Interviewer: What is the target?

Designer: A bacterial protein containing a peptidase M15A C-terminal domain. The binder is a 70-residue minibinder.

Interviewer: The target sequence is MTMREFYKPKHFLTRELVDKETFATFGESALMFFDVRLLKTIDGIREHFNKPITINNWHVGGPYDSRGLRRPADKTGADYSQHRFGRAVDFNVREMSADEVRKYIIAHQNEFPFNEICAMELDVSWVHIDFRNISHNGIYLFKG

The starting binder is MSAEELRLELRAEFQEFAELLRNVPEYGPYAAVIVMQFEEYGNSDDKELREENRFRIRRFIEKLKEKERR

Computed backbone of the complex, before any changes:
């Protein structure tokens, strides 16, 4: 039986989307843990802004290892966080504040690459988007 | 197909999954992610999302088998 191939981001390494242990265990196969809408959306966001985007950076000595997939043993965030389902990503766009990026996304939420985003967190210094299974008109905006 | 119908269809694969996982205990936390994702999509009307979760489970089983062969 022929198995489907996962969508592979053009602009992000898999190690930017998972923690160190997950990447050591699965390598490129770690993409199986993600909602494809998340992967296509973050790729499109990178193309749209045409600026570097920071998700995880542990692989270059940075402090971020929980902005993509979170394991059940990871105590970051809520127990049923969308990060644990492979449906959330936290990021910053270089030279733009999180507030600037959020305002842009809200204003263009019906246009590619923003049109599949289901929820977004307000009032944090990063941009959190996720693809939770809800019925909502437009992006569901929430505070942590 | 409902998530319950899909889970029943994949019952043999879940049993195989559990058997293989005993030999690769370091994959346990990741197995939980796959199962939680499958349960979360259970009531989705989106056929493509249901099929994607089916694919994830089968791909994870392939990774377990690869580890055993090595």
């Amino acid at each position: 039986m022929t198995m489907r191939e996962f969508y592979k981001p053009k602009h992000f390494l898999t190690r930017e989307l998972v923690d160190k242990e997950t990447f050591a265990t699965f390598g490129e196969s770690a993409l199986m843990f993600f909602d494809v809408r998340l992967l296509k959306t973050i790729d499109g966001i990178r193309e749209h802004f045409n600026k570097p985007i920071t998700i995880n950076n542990w692989h270059v000595g940075g402090p971020y290892d929980s902005r993509g997939l979170r394991r059940p043993a990871d105590k970051t965030g809520a127990d049923y966080s969308q990060h644990r389902f492979g449906r959330a990503v936290d990021f910053n766009v270089r030279e733009m504040s999180a507030d600037e990026v959020r305002k842009y996304i809200i204003a263009h939420q019906n246009e590619f690459p923003f049109n599949e985003i289901c929820a977004m967190e307000l009032d944090v210094s990063w941009v959190h988007i996720d693809f939770r299974n809800i019925s909502h008109n437009g992006i569901y905006l929430f505070k942590g | 197909m409902s998530a319950e119908e899909l889970r029943l269809e994949l019952r043999a694969e879940f049993q195989e999954f559990a058997e293989l996982l005993r030999n690769v205990p370091e994959y346990g936390p990741y197995a939980a992610v796959i199962v939680m994702q499958f349960e979360e999509y259970g009531n989705s009307d989106d056929k493509e999302l249901r099929e994607e979760n089916r694919f994830r489970i089968r791909r994870f089983i392939e990774k377990l088998k690869e580890k055993e062969r090595r």

Where do they meet?

Designer: The binder's second and third helices cover a hydrophobic patch formed by target F26, M32, F33 and F85, bordered by charged R4, E5, D35 and R87. All structures and binding effects here are computed from modelled interfaces, not measured.

Interviewer: Changes go into the best binder so far, the template. Is a variant with Y30A, I34L and Y41D a downgrade?

Designer: Yes, a predicted downgrade. In the template's second helix, Y30 hydrogen-bonds to target T22 and lies against F26, F33 and R71, I34 touches target F33, and Y41 hydrogen-bonds to target D35. The variant has no reliable placement. Losing aromatic rings and putting an acid near D35 could both hurt, but no single change can be blamed.

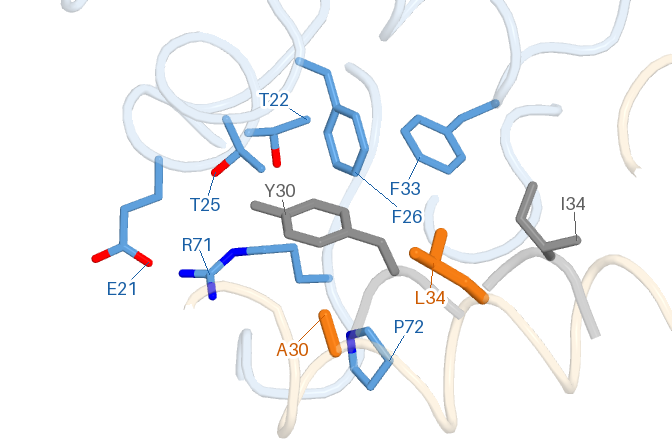
Y30A and I34L overlaid on the earlier pose near target T22, F26 and F33, with old side chains gray, new ones orange and target residues blue. These views use one predicted model apiece and draw its polar contacts as dashes; the description keeps to bonds found in a majority of the models.

Interviewer: I'm worried R56H might wreck binding. Should I be?

Designer: Yes, binding is predicted to worsen. From the third helix, binder R56 hydrogen-bonds to the backbone of target M32 and F34. Histidine is probably too short to do the same, though the variant's position is too uncertain to tell.

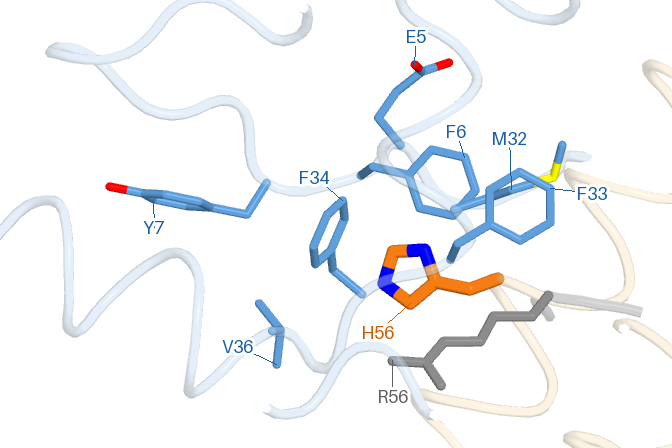
R56H overlaid on the earlier pose near target M32 and F34.

Interviewer: Would Y27W, F55N and K63L together make the binder better?

Designer: Probably, yes, and this becomes the template. Binder W27 keeps the tyrosine's contacts with target T25 and F26, using a larger ring. L63 holds target F26, as lysine does, and adds M32. However, N55 only grazes target E5 and F6, where phenylalanine packs against R4 through F6, and binder E52 loses its salt bridge to R4. Better hydrophobic cover around F26 may outweigh those losses, but the credit belongs to the set.

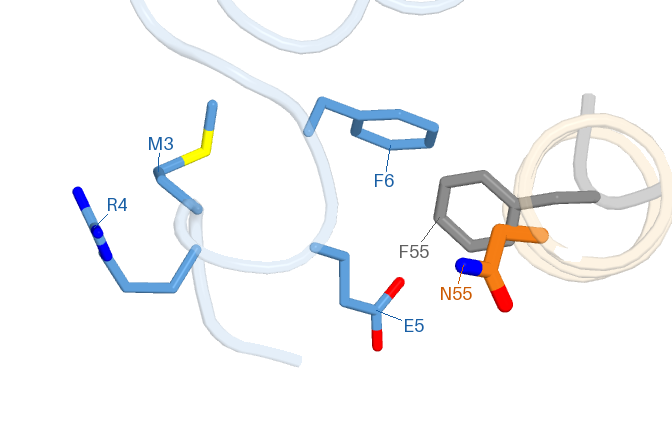
F55N beside target M3, R4, E5 and F6.

Interviewer: Does R56F improve complementarity with the target?

Designer: No, predicted binding worsens. The ring touches target M32 and F6, while binder R59 loses F6, and the backbone hydrogen bonds to M32 and F34 disappear. With histidine also faring worse, I infer that this position needs arginine's reach and hydrogen-bond donors.

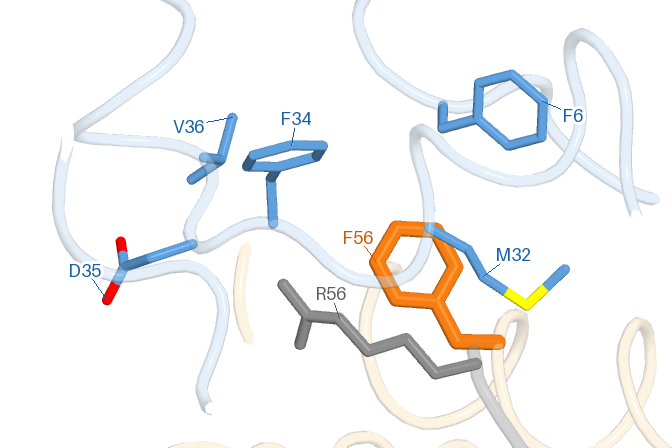
R56F near target F6, M32 and F34.

Interviewer: Is V33I likely to harm binding?

Designer: No, it is likely beneficial, and it joins the template. Binder V33 sits against target F33 and F85. Isoleucine keeps both and also reaches P72 in this model, so its extra carbon plausibly fills spare hydrophobic space.

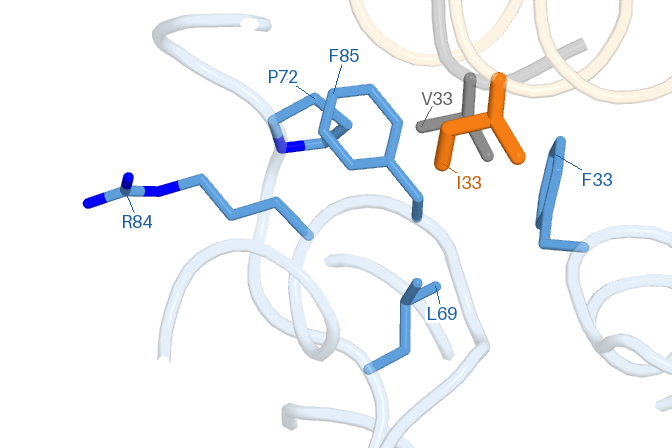
V33I among target F33, P72 and F85.

Interviewer: Is a variant with P29L, A32D and F60Y predicted to be the better binder?

Designer: No, it is predicted to be far worse, with no dependable pose. In the template, binder P29 rests on target P72, A32 has no lasting contact, and F60 nestles against target F26, M32 and F33. This variant alone cannot separate their effects.

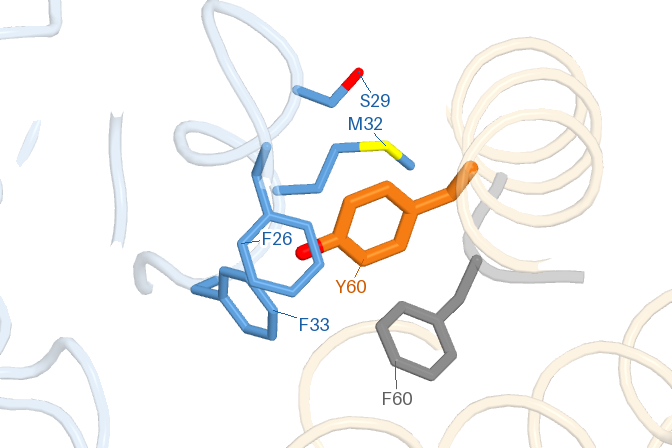
F60Y near target F26, S29, M32 and F33.

Interviewer: Should F60Y by itself count as a downgrade?

Designer: Yes, a large predicted downgrade. Tyrosine keeps target M32 and F33 but loses F26. Its hydroxyl probably fits poorly in this tight, nonpolar spot. That could suffice to explain the previous result, though it doesn't clear P29L or A32D.

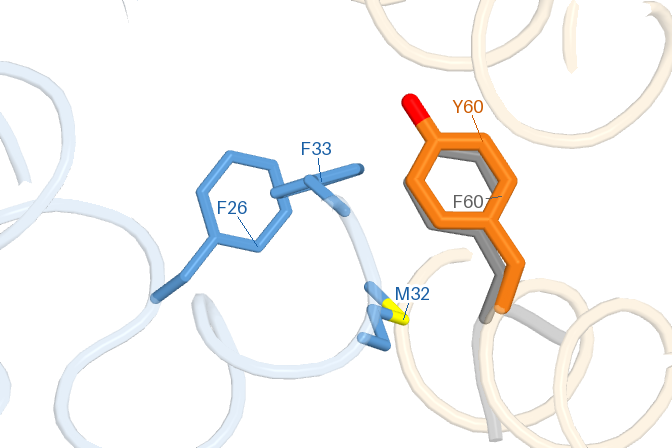
F60Y beside target F26, M32 and F33.

Interviewer: Should I worry about E51I?

Designer: No, it seems to leave predicted binding alone. Binder E51 has no persistent partner, whereas isoleucine touches target M3. Binder E48 also gains a salt bridge to target R4, and N55 a hydrogen bond to its backbone. The contacts don't explain why that brings no gain, and the template keeps E51.

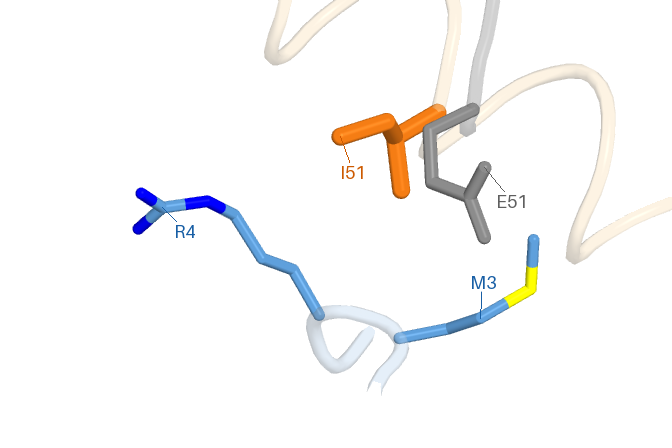
E51I near target M3 and R4.

Interviewer: Would I34V make the binder better?

Designer: Probably not; it looks unchanged. Both side chains contact target F33, so the smaller branched residue appears sufficient. The template keeps I34.

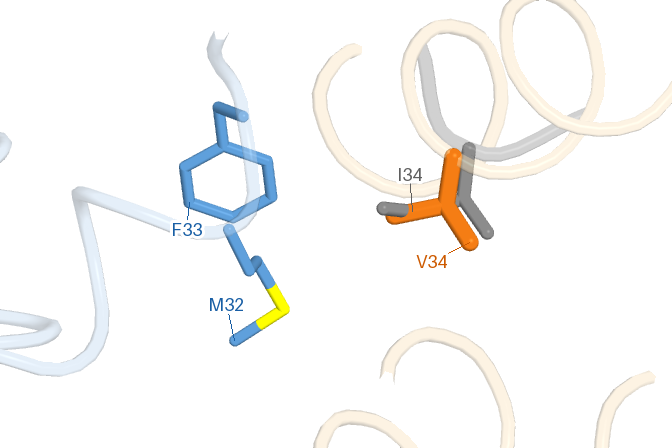
I34V beside target M32 and F33.

Interviewer: Does E52I improve the fit?

Designer: Yes, predicted binding improves, and it enters the template. By now binder E52 merely brushes target E5, F6, Y7 and V36, while isoleucine packs against R4, E5 and V36. Binder L49 also gains target V36, E48 pairs with R4, and Q37 hydrogen-bonds to the F34 backbone, although R59 loses F6. Replacing an unpaired charge near target E5 with a hydrophobic group probably helps this helix settle.

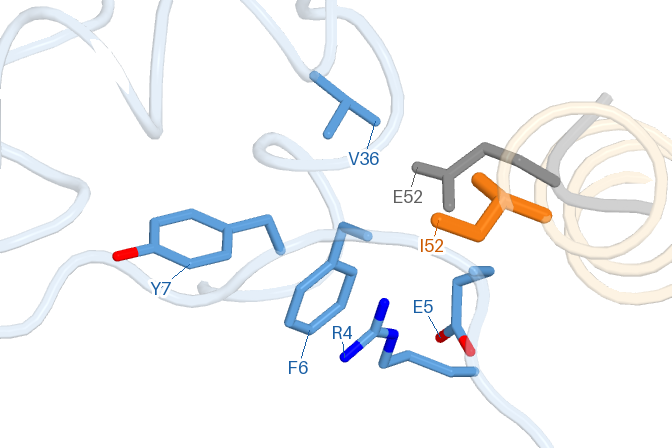
E52I near target R4, E5 and V36.

Interviewer: Is R22K likely to be harmful?

Designer: No, likely neutral, and it isn't kept. Neither residue at this first-helix position has sustained contact with the target. Binder Q37 loses its bond to target F34, and Y41 its packing on D35, without apparent cost.

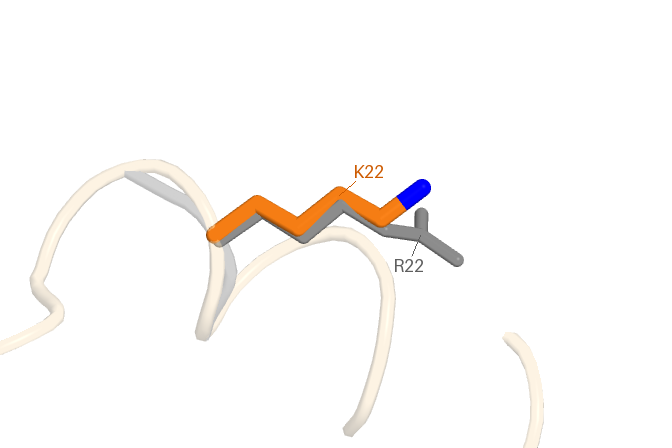
R22K, with no target residue close enough to be drawn.

Interviewer: Is M36D predicted to bind better?

Designer: No, it is predicted to be comparable, so M36 stays. Methionine lies against target F85 and R87, and aspartate trades that for a salt bridge to R87. Elsewhere, binder Q37, Y41 and R58 gain packing, while Q37 loses its backbone bond. The gains and losses may simply cancel.

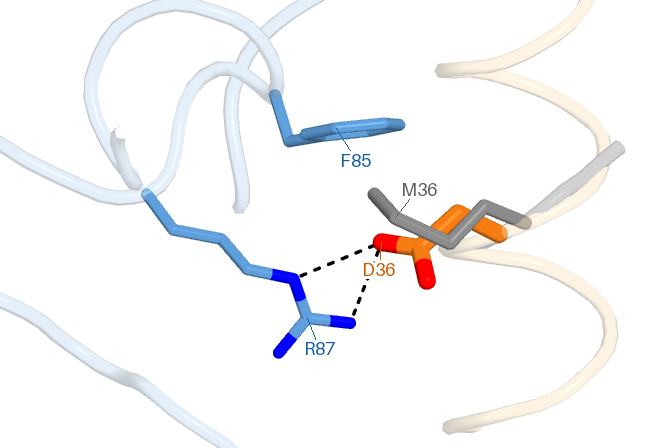
M36D beside target F85 and R87.

Interviewer: Is R58F a downgrade?

Designer: No, essentially a lateral move in the predictions, and it isn't adopted. Binder R58 skims target M3, and phenylalanine packs against it, while Q37's backbone bond again drops out. As with E51I, covering M3 seems to earn little.

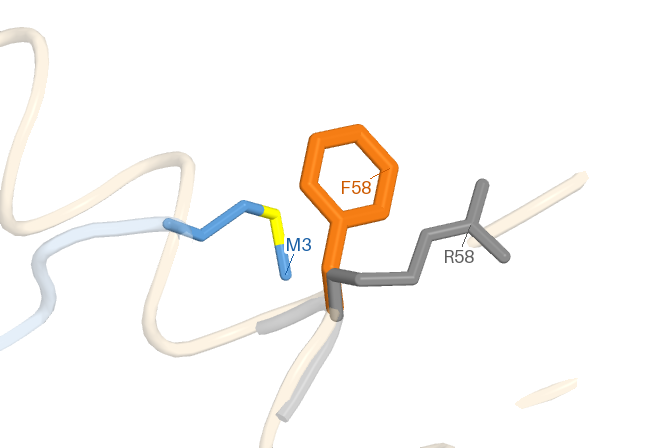
R58F beside target M3.

Interviewer: Might E40Q wreck binding?

Designer: No, predicted binding stays about the same. Binder E40's salt bridge to target R87 becomes a hydrogen bond from glutamine, suggesting that a neutral polar partner is enough. The template retains E40.

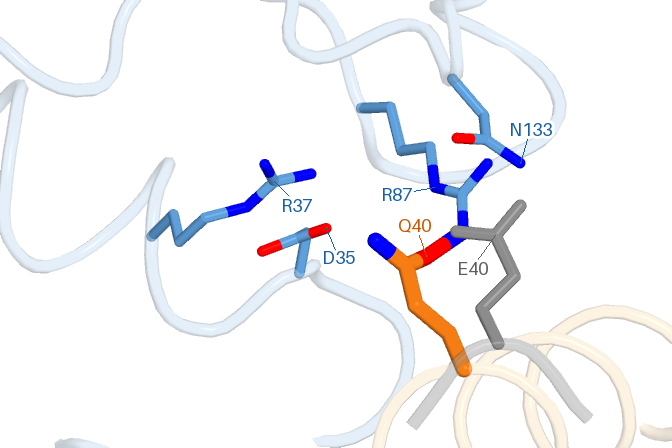
E40Q near target D35, R37 and R87.

Interviewer: Would R59Y make the binder better?

Designer: Probably not; it looks worse. Binder R59 forms a salt bridge with target E5 and leans on M32. Tyrosine keeps M32, adds M1 and F6, and hydrogen-bonds to S29, but gives up E5. Binder E48 loses its salt bridge to target R4, L49 loses V36, and Y41 loses packing on D35. The new contacts apparently cannot repay that disruption.

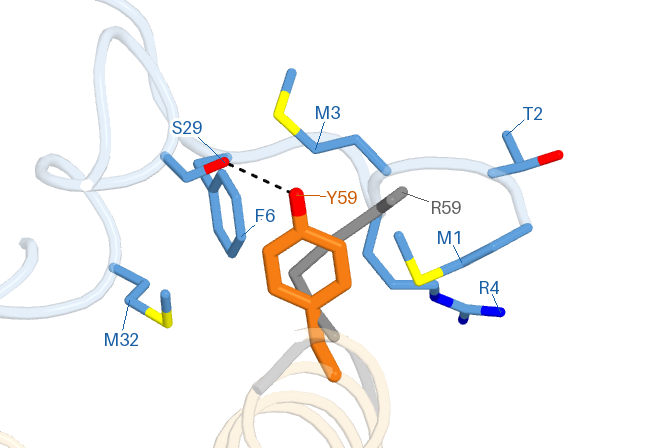
R59Y near target M1, F6, S29 and M32.

Interviewer: Does I33V improve complementarity?

Designer: No, predicted binding worsens, so I33 stays. Both residues touch target F33 and F85 here, although binder Q37's backbone bond goes. Neutral variants lose that bond too, so poorer filling by valine is the likelier reason, consistent with the earlier gain from V33I.

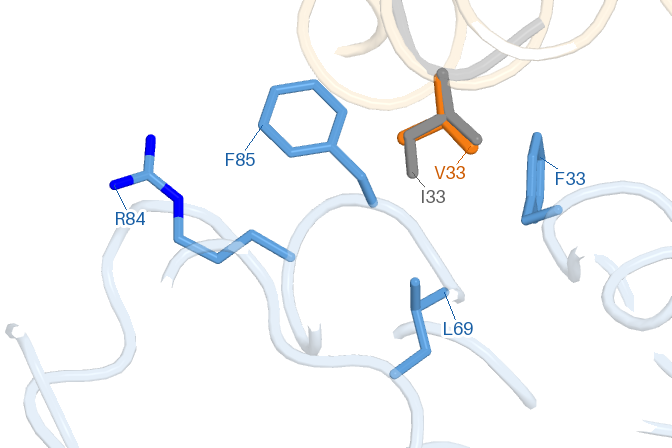
I33V beside target F33 and F85.

Interviewer: Is E48W likely to be harmful?

Designer: No, likely neutral, and the template keeps E48. Its salt bridges to target R4 and K40 give way to tryptophan packing against T2, V36 and K40. Binder N55 loses target M3, and R59 its salt bridge to E5. The broad ring may make up for the lost charge pairs.

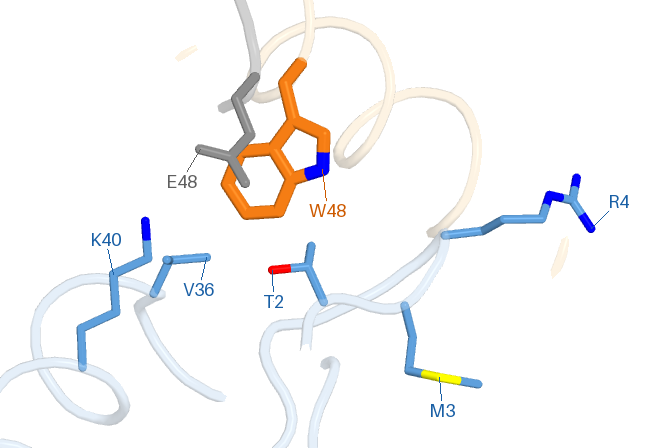
E48W near target T2, R4, V36 and K40.

Interviewer: Which design comes out best overall?

Designer: The template carrying Y27W, V33I, E52I, F55N and K63L. It is predicted to bind far better than the start, with a confidently modelled interface. Its sequence is MSAEELRLELRAEFQEFAELLRNVPEWGPYAAIIVMQFEEYGNSDDKELREINRNRIRRFIELLKEKERR

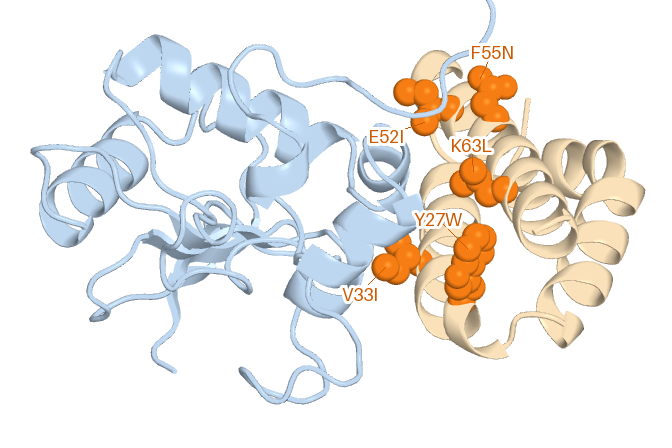
The final complex, with the target pale blue, the binder pale orange and side chains that differ from the start as orange spheres.

Interviewer: So what does this target want from a binder?

Designer: The predictions favor close hydrophobic packing over target F26, M32, F33 and F85, with phenylalanine at binder position 60 and isoleucine rather than valine at 33. Binder W27, Y30, I34 and L63 extend that cover, though only position 34 is examined alone, and it accepts valine. Near target V36, they favor isoleucine over glutamate at binder 52.

They also favor arginine at binder 56, for the backbone of target M32 and F34, and at 59, beside target E5. The edges look more forgiving: binder 36 accepts methionine or aspartate, 40 glutamate or glutamine, and 48 glutamate or tryptophan. Extra packing on target M3 brings no clear predicted gain. Avoid replacing R56 or R59 with rings and, above all, adding a hydroxyl to F60.